The target is a pullulanase from Bacillaceae, or possibly one domain of it. Its site is strongly acidic, made mostly of two loops, with a strand and the start of a helix alongside.

Target sequence: MIITGHTMEELKDPTGILSGSRHEMMLAIEVPEDDEMYSESGLYIKAIFVQDGDESRIAQYQIIERDSESILDFELEEDEEAQLLQYCKEAVTN

Starting antibody Fv: VH: QVQLVQSGAEVKKPGASVKVSCKASGYTSTSRMLNWMRQAPGQGLEWMGWIQIGDGETTYADKFQGRVTFTLDTSISTAYMELSRLRSDDTAVYYCARTGARIPGYAYWGQGTLVTVSS VL: DVVMTQSPLSLPVTLGQPASISCRSSQSVVYSKGRSFLHWYLQKPGQSPQLLIYLASKRASGVPDRFSGSGSGTDFTLKISRVEAEDVGVYYCMQNLHLPRTFGQGTKLEIK

Co-folded model of the target and the binder:
Amino acid sequence: MIITGHTMEELKDPTGILSGSRHEMMLAIEVPEDDEMYSESGLYIKAIFVQDGDESRIAQYQIIERDSESILDFELEEDEEAQLLQYCKEAVTN
Amino acid sequence: QVQLVQSGAEVKKPGASVKVSCKASGYTSTSRMLNWMRQAPGQGLEWMGWIQIGDGETTYADKFQGRVTFTLDTSISTAYMELSRLRSDDTAVYYCARTGARIPGYAYWGQGTLVTVSS
Amino acid sequence: DVVMTQSPLSLPVTLGQPASISCRSSQSVVYSKGRSFLHWYLQKPGQSPQLLIYLASKRASGVPDRFSGSGSGTDFTLKISRVEAEDVGVYYCMQNLHLPRTFGQGTKLEIK
Repeated sequence: MIITGHTMEELKDPTGILSGSRHEMMLAIEVPEDDEMYSESGLYIKAIFVQDGDESRIAQYQIIERDSESILDFELEEDEEAQLLQYCKEAVTN
Repeated sequence: QVQLVQSGAEVKKPGASVKVSCKASGYTSTSRMLNWMRQAPGQGLEWMGWIQIGDGETTYADKFQGRVTFTLDTSISTAYMELSRLRSDDTAVYYCARTGARIPGYAYWGQGTLVTVSS
Repeated sequence: DVVMTQSPLSLPVTLGQPASISCRSSQSVVYSKGRSFLHWYLQKPGQSPQLLIYLASKRASGVPDRFSGSGSGTDFTLKISRVEAEDVGVYYCMQNLHLPRTFGQGTKLEIK
């Protein structure tokens, strides 16, 4: 999996819940043509990235086909989830 | 290996509510959708909706909108399905299920929870 | 809603003989030109459904090679080359490209 770009938006917490920041991340991704989830129209990930002190996590994600906007019933592999987390960490610090 | 373990059978009267739990064990990662299905006796399977693990966003099939609520307690890796204003035709086995990474079919199912609604 | 229609609904089969189950969807379930979000499940008596075939033709882990799936678009077939006693149960097709996700009404396979 290759992450080719992103947009992000900080999510404000109107309830005043303690600790941490949240960003909605929209990440353009590519997979090989022989991957089960490959799409000619392209894919993106909609993710919620949470930071709390020194800890970061992906709270949730959806894999979406670009043209149809269909939510796909695939999941990322563990190394792909790690890649997503690391990318989001770097994106919010730049 | 992922296991989904559901709460035990329930008997309810019409008009009551029921809350079924689904606990994930032997899991490897987070950020998944958990699907809910039901199956009336002698009948087929019916998709009720899903909840996104982590933030609790839900999608409900229109038939159940307004009567069903999916919730999470992520601290114990447990999801809940609550169905209110029960009718006799809500008698069914209720299942939780999820997909695999590159397997978009439901590869993991709970054992099912029988809910009987009778007066 | 996408309606999934199975045929036959009841399928008595002699042990060792082939079986075939049809599934038709009211709308195309093709994803990305050639991948169909059509899956098959077996529910054995007293058990939860188990995944047999995903993406129309791919066998799930542990599923014997006597099970095969074919079709694309709206017309799909599950075949069992030689029915064994353990194959008894209800077979469901399911699509998960469109919301709501929908199942066929089931095909009950019995040994006659």

Binder residues carry H: or L: for the heavy or light chain, target residues have no prefix, and numbering runs sequentially along each chain. Every structure and binding outcome here is a computer prediction, not a measurement.

## Round 1: Neighbours in CDR-H3

We begin with H:G100A/H:A101G. H:G100 only brushes D73, F74 and E75, while H:A101 rests against E75 and shares a backbone hydrogen bond with it.

The pair improves predicted binding and becomes the working design. H:G101 keeps that bond and adds another from its backbone to E75, though H:P104 loses contact with D73. Moving the methyl group may let the loop settle better against E75.

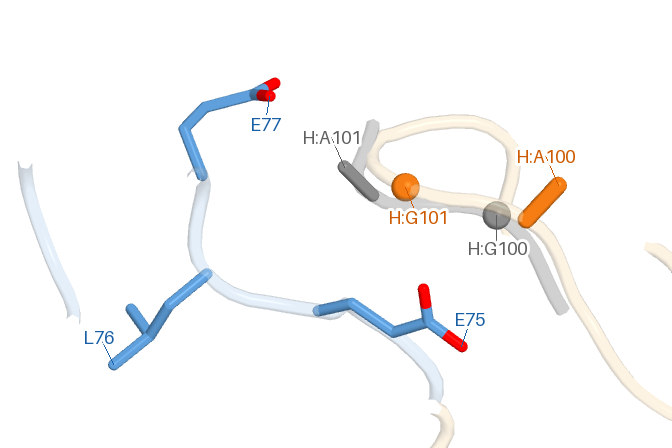
H:G100A/H:A101G beside target E75, L76 and E77, with old side chains gray, new ones orange and target residues blue. The close-ups each come from a single predicted structure, whose polar contacts are dashed; the discussion ignores those that don't recur across predictions.

## Round 2: CDR-H2 and CDR-H3

Next comes H:E57D/H:T99V. H:E57 grazes Q60, and H:T99 contacts D73, hydrogen bonding to its backbone.

With these swaps in place, the binder is predicted to outperform the working design, so both are kept. The shorter H:D57 hydrogen bonds to Q60, and H:V99 trades its polar bond for contact along D73, F74 and E75. Either closer fit could explain the gain.

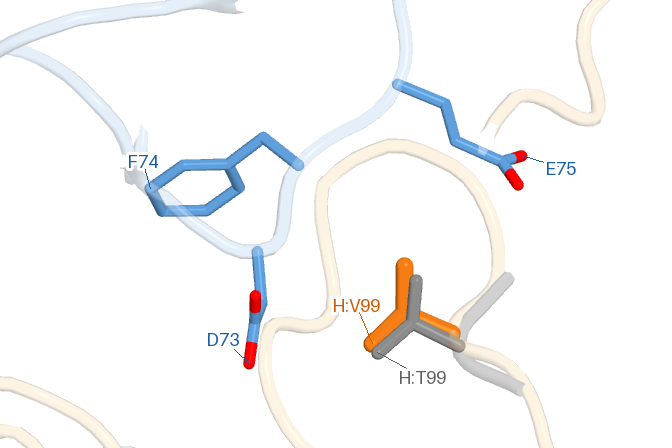
H:T99V with target D73, F74 and E75.

## Round 3: CDR-H1

H:S29T/H:R32H changes a serine that skims E81 and an arginine that lies against Y61 and salt bridges to E81.

Once the swaps are made, the modelled interaction is about as strong as before, and the working design stays. H:T29 meets E81, H:H32 meets E75, and H:S31 picks up Y61, perhaps offsetting the lost salt bridge.

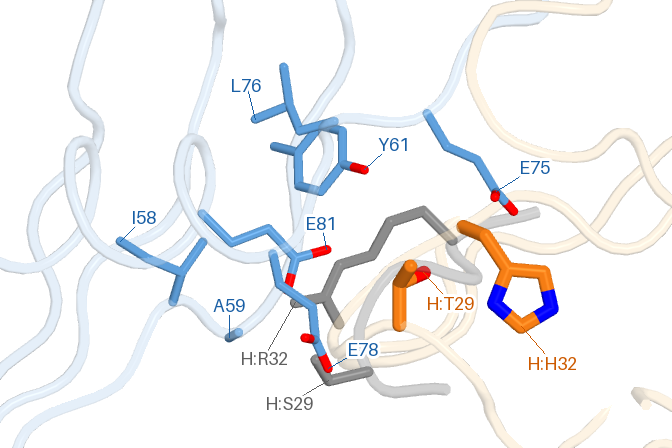
H:S29T/H:R32H near target Y61, E75 and E81.

## Round 4: An acid and a methyl

In H:Q52E/H:G101A, the original glutamine touches Q60 and hydrogen bonds to Q62, while the glycine holds E75 through its backbone.

The pair appears to leave predicted binding unchanged and is not kept. H:E52 retains only Q60, and H:A101 preserves the backbone pairing with E75. Alanine seems acceptable here, so glycine alone may not explain round 1.

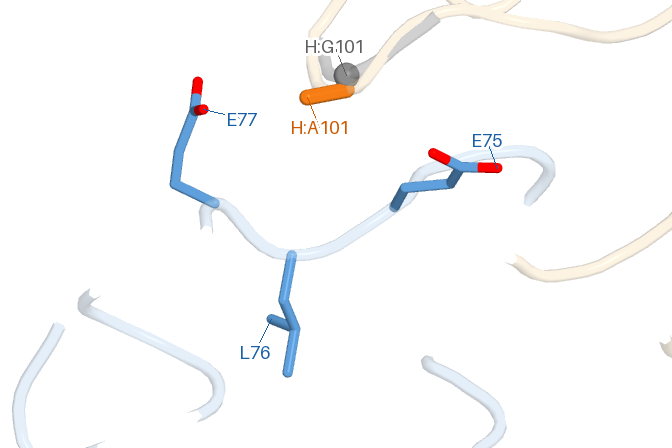
H:G101A beside target E75, L76 and E77.

## Round 5: Both third loops

H:G101L/L:R101Q replaces that same glycine at E75, along with an arginine that salt bridges to D73 and hydrogen bonds to the I71 backbone.

This greatly weakens predicted binding and is dropped. The complex is too uncertain to read contacts from. Leucine may crowd the E75 region, and glutamine cannot balance the charge of D73, but the effects cannot be separated.

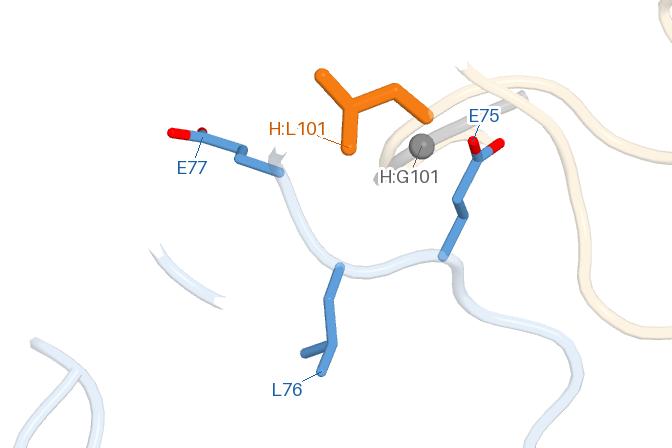
H:G101L with target E75, L76 and E77.

## Round 6: Along CDR-H3

H:G101H/H:P104Q alters the glycine bonded to E75 and the proline resting on F74.

With both in place, the binder is expected to fall far short of the working design. H:H101 keeps the backbone pairing, loses the additional bond to E75 and reaches E77, while H:Q104 still meets F74. These modest shifts hardly explain the loss; perhaps the loop's shape depends on a small residue and a rigid proline.

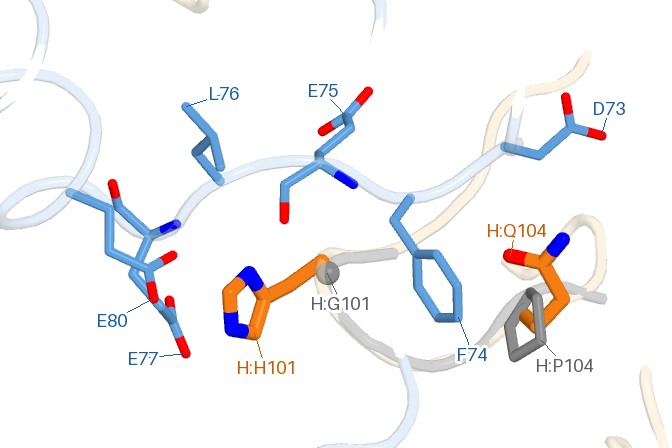
H:G101H/H:P104Q near target F74, E75 and E77.

## Round 7: Two positive charges

Now we have H:T30K/L:N96R. H:T30 lies at the fringe of Y61, E75 and E81, and L:N96 hydrogen bonds to D73.

Once these are made, the predicted interaction is severely undermined, and neither is kept. Yet H:K30 salt bridges to E77 and L:R96 to D73, so the contacts do not explain it. One possibility is that L:R96 crowds L:R101, which already serves D73.

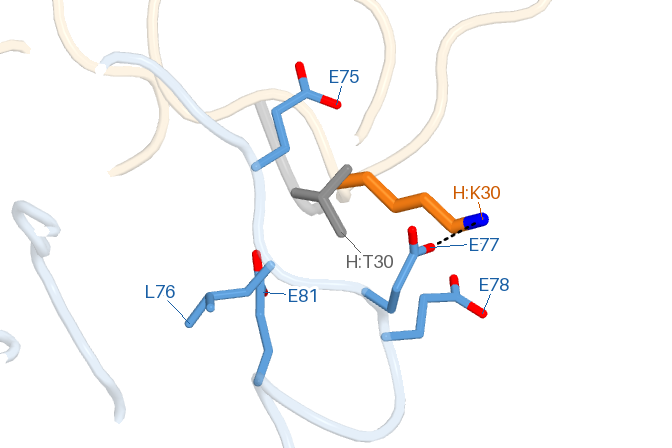
H:T30K near target E77, E78 and E81.

## Round 8: CDR-H2 and CDR-L1

H:Q52F/L:Y31I replaces the glutamine at Q60 and Q62, and a tyrosine that bonds to the M37 backbone and touches Y38, S39, E65 and L72.

The pair appears to improve predicted binding greatly and becomes the working design. H:F52 lies against Q60 and Q62, and L:I31 keeps S39, E65 and L72. Nearby, new backbone hydrogen bonds run from H:G54 to R57 and from L:S32 to E65. The nonpolar replacements may seat both loops better, though neither can be credited alone.

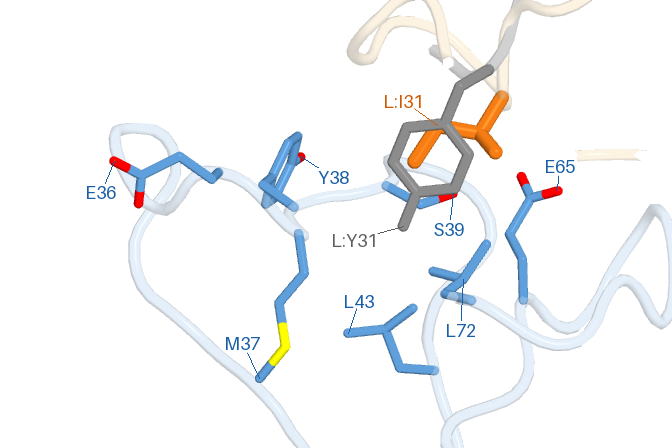
L:Y31I among target M37, S39, E65 and L72.

## Round 9: CDR-L1 and CDR-L3

In L:R35K/L:N96S, the outgoing arginine bonds to the D35 backbone and leans on E36, and the asparagine bonds to D73.

The swaps have essentially no effect on predicted binding and are set aside. L:K35 bonds to the backbones of D35, E36 and Y38, while L:S96 scarcely reaches D73. Gains and losses may cancel, or the asparagine's bond may matter little.

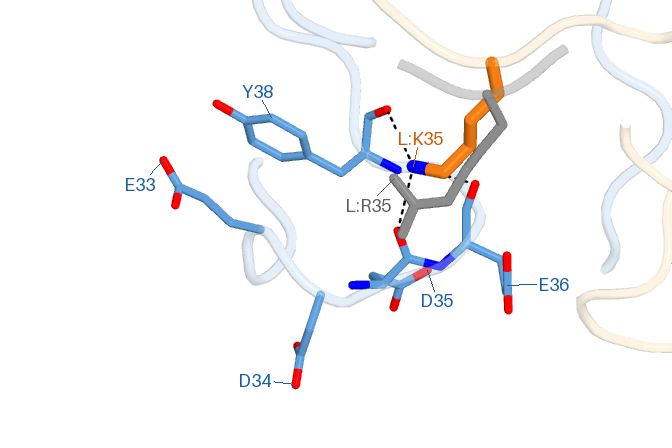
L:R35K beside target D35, E36 and Y38.

## Round 10: Two smaller side chains

H:D57S/L:S32G trims an aspartate bonded to Q60 and a serine whose backbone bonds to E40 and E65.

With these in place, the modelled binder underperforms the working design. H:S57 still bonds to Q60, but L:G32 has no lasting contact, and H:D55 leaves A59. Glycine may loosen CDR-L1, although the heavy-chain swap could contribute.

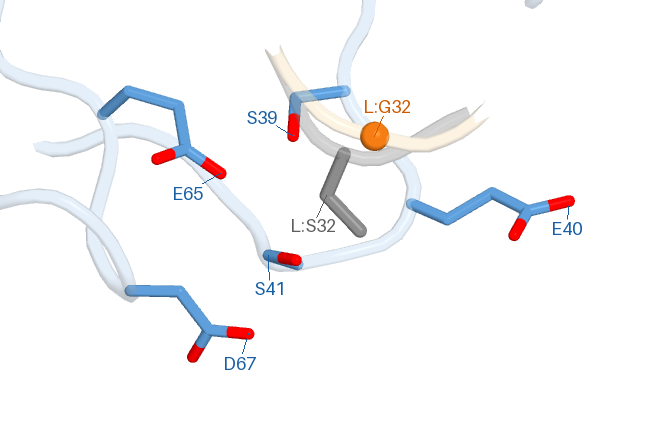
L:S32G near target S39, E40 and E65.

## Round 11: Within CDR-L1

L:K33S/L:F37Y changes a lysine lying against E40 and a phenylalanine touching L72 and F74.

Once both are made, predicted binding is preserved, and the working design stands. L:S33 contacts S39 and E40, and L:Y37 keeps both hydrophobic partners. The ring apparently has room for a hydroxyl, and the lysine's charge seems dispensable.

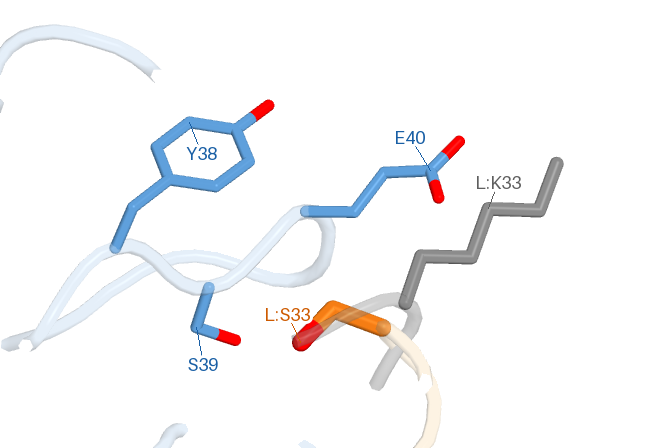
L:K33S with target Y38, S39 and E40.

## Round 12: Two polar replacements

Next is H:I103S/L:L55H. H:I103 makes glancing contact with D73 and F74, and L:L55 sits against E36.

The pair appears to impair computed binding and is discarded. H:S103 loses steady contact, while L:H55 bonds to E36 and touches F74. The added contacts do not account for the decline; the hydrophobic originals may support the binder's own loops.

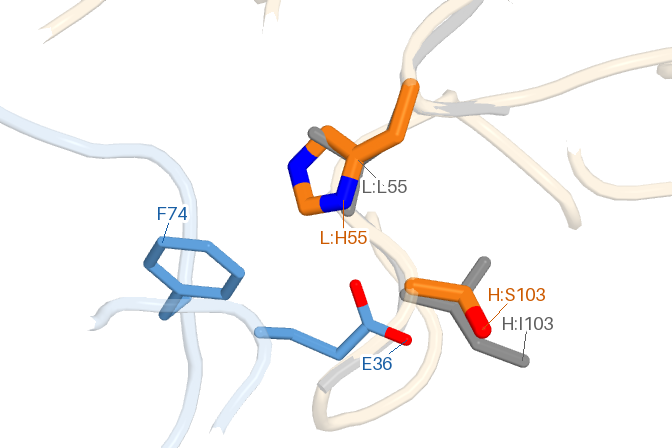
H:I103S/L:L55H with target E36 and F74.

## Round 13: Tyrosines in CDR-H2

H:F52Y/H:G54Y replaces the ring against Q60 and Q62 and the glycine whose backbone bonds to R57.

This weakens predicted binding, so neither is kept. H:Y52 hydrogen bonds to Q62 but gives up the packing, and H:Y54 loses R57 and merely grazes A59. The extra bulk probably disturbs the loop's fit.

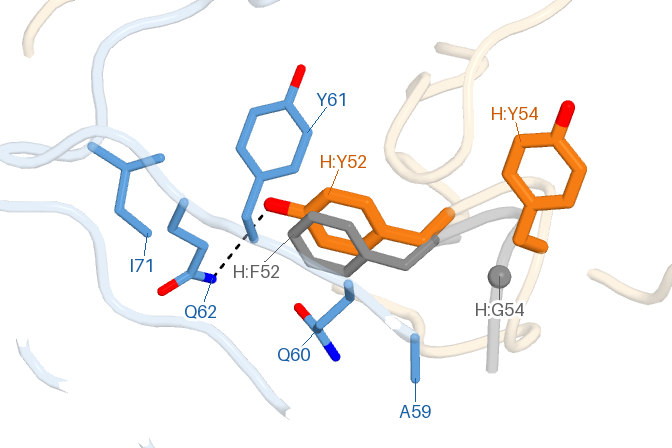
H:F52Y/H:G54Y near target A59, Q60 and Q62.

## Round 14: Both first loops

In H:S31A/L:R35H, the serine has no consistent partner, while the arginine touches E36 and bonds to the D35 backbone.

With these swaps, the binder is predicted to match the working design, which is retained. H:A31 brushes E75, and L:H35 keeps E36 without the D35 bond, suggesting that bond contributes little.

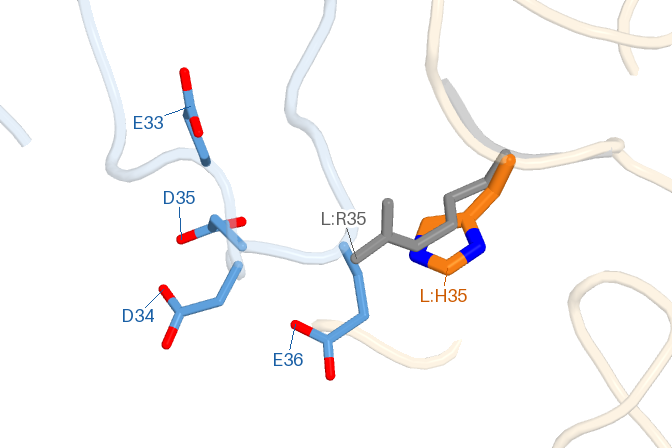
L:R35H beside target D34, D35 and E36.

## Round 15: Serine and lysine in CDR-L1

L:K33S/L:R35K combines two earlier swaps, replacing the lysine at E40 and the arginine at D35 and E36.

Once they are made, the computed interaction holds about level, and neither is adopted. L:S33 bonds to the Y38 backbone and L:K35 rests on E36. This loop seems able to find alternative polar partners.

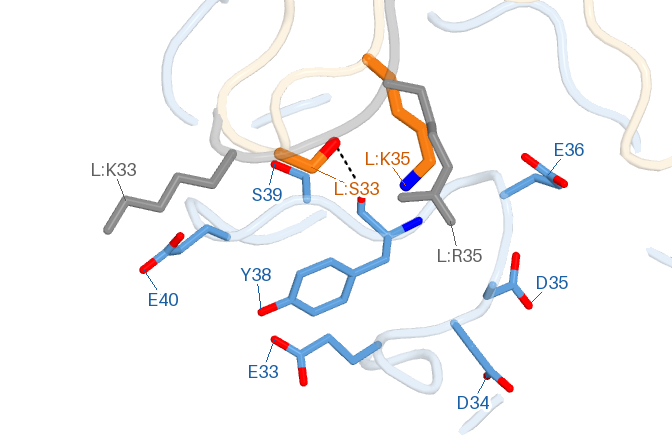
L:K33S/L:R35K near target E36, Y38 and E40.

## Round 16: Serine and histidine in CDR-L1

L:K33S/L:R35H revisits the same contacts with E40, D35 and E36.

The pair appears to make no real difference to predicted binding and is left out. L:S33 bonds to the Y38 backbone and L:H35 to that of E36. Such bonds need no positive charge, which may explain the tolerance.

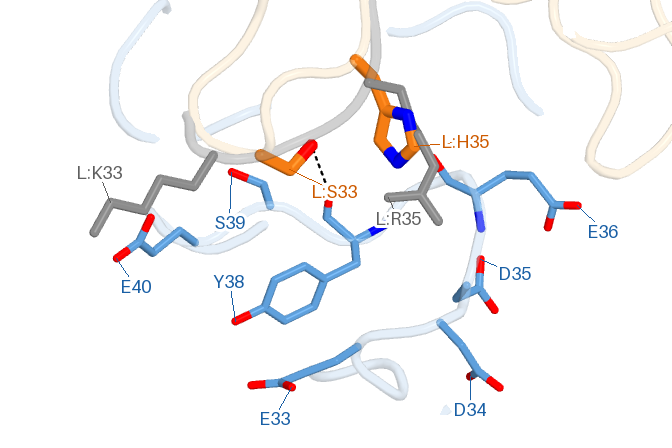
L:K33S/L:R35H with target D35, E36 and Y38.

## Round 17: Asparagines in CDR-L1

L:K33N/L:R35N puts neutral amides in place of the basic residues facing E40, D35 and E36.

The swaps leave predicted binding about the same, and the working design is unchanged. Both asparagines bond to the E36 backbone, and L:N33 also bonds to that of Y38. Even beside this acidic loop, charge at these positions looks optional.

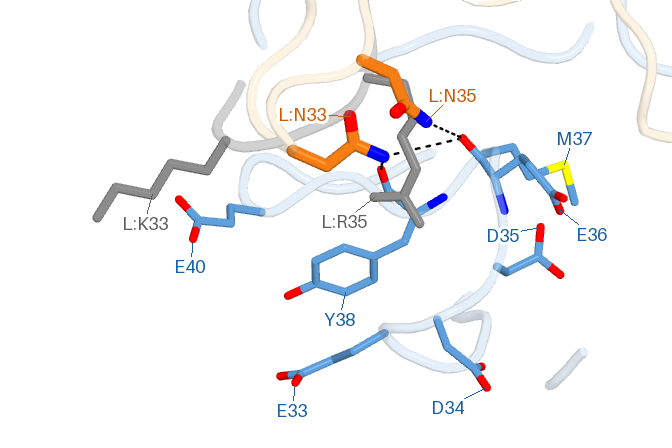
L:K33N/L:R35N beside target E36, Y38 and E40.

## The resulting design

The best design overall comes from round 8 and carries H:Q52F/H:E57D/H:T99V/H:G100A/H:A101G/L:Y31I. It is predicted to bind far better than the start, with a confidently modelled interface.

Final sequence: VH: QVQLVQSGAEVKKPGASVKVSCKASGYTSTSRMLNWMRQAPGQGLEWMGWIFIGDGDTTYADKFQGRVTFTLDTSISTAYMELSRLRSDDTAVYYCARVAGRIPGYAYWGQGTLVTVSS VL: DVVMTQSPLSLPVTLGQPASISCRSSQSVVISKGRSFLHWYLQKPGQSPQLLIYLASKRASGVPDRFSGSGSGTDFTLKISRVEAEDVGVYYCMQNLHLPRTFGQGTKLEIK

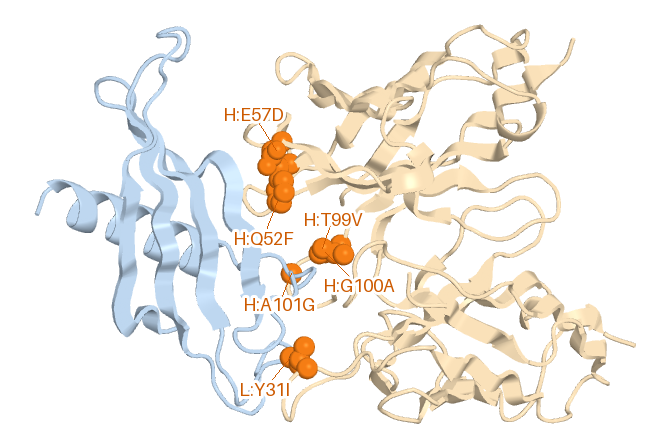
The whole final complex, with the target pale blue, the binder pale orange and side chains that differ from the start as orange spheres.

## What this target wants

The predictions favor a close fit along the target's I71 to E75 stretch. H:V99 and H:P104 supply compact nonpolar surfaces, and glycine or alanine at H:101, following H:A100, pairs with the E75 backbone. Aromatic rings at H:50 and L:37 cover I71, L72 and F74. Arginines provide the salt bridges: L:R101 to D73, H:R98 to E75, and H:R102 to D35 and E80, though none was tested alone.

On the flanks, the favored combination is H:F52 against Q60 and Q62 with L:I31 against S39, E65 and L72. It is supported by a short hydrogen-bonding residue at H:57 and the backbones of H:G54 and L:S32. L:33 and L:35 accept varied polar side chains.

Because swaps came in pairs, the cautions are tentative. The predictions disfavor bulk at H:101 or H:54, glycine at L:32, polar replacements for H:I103 and L:L55, and losing H:P104 or L:R101. Nor do they reward positive charge simply because the site is acidic: adding it at H:30 and L:96 makes new salt bridges, yet predicted binding is far weaker.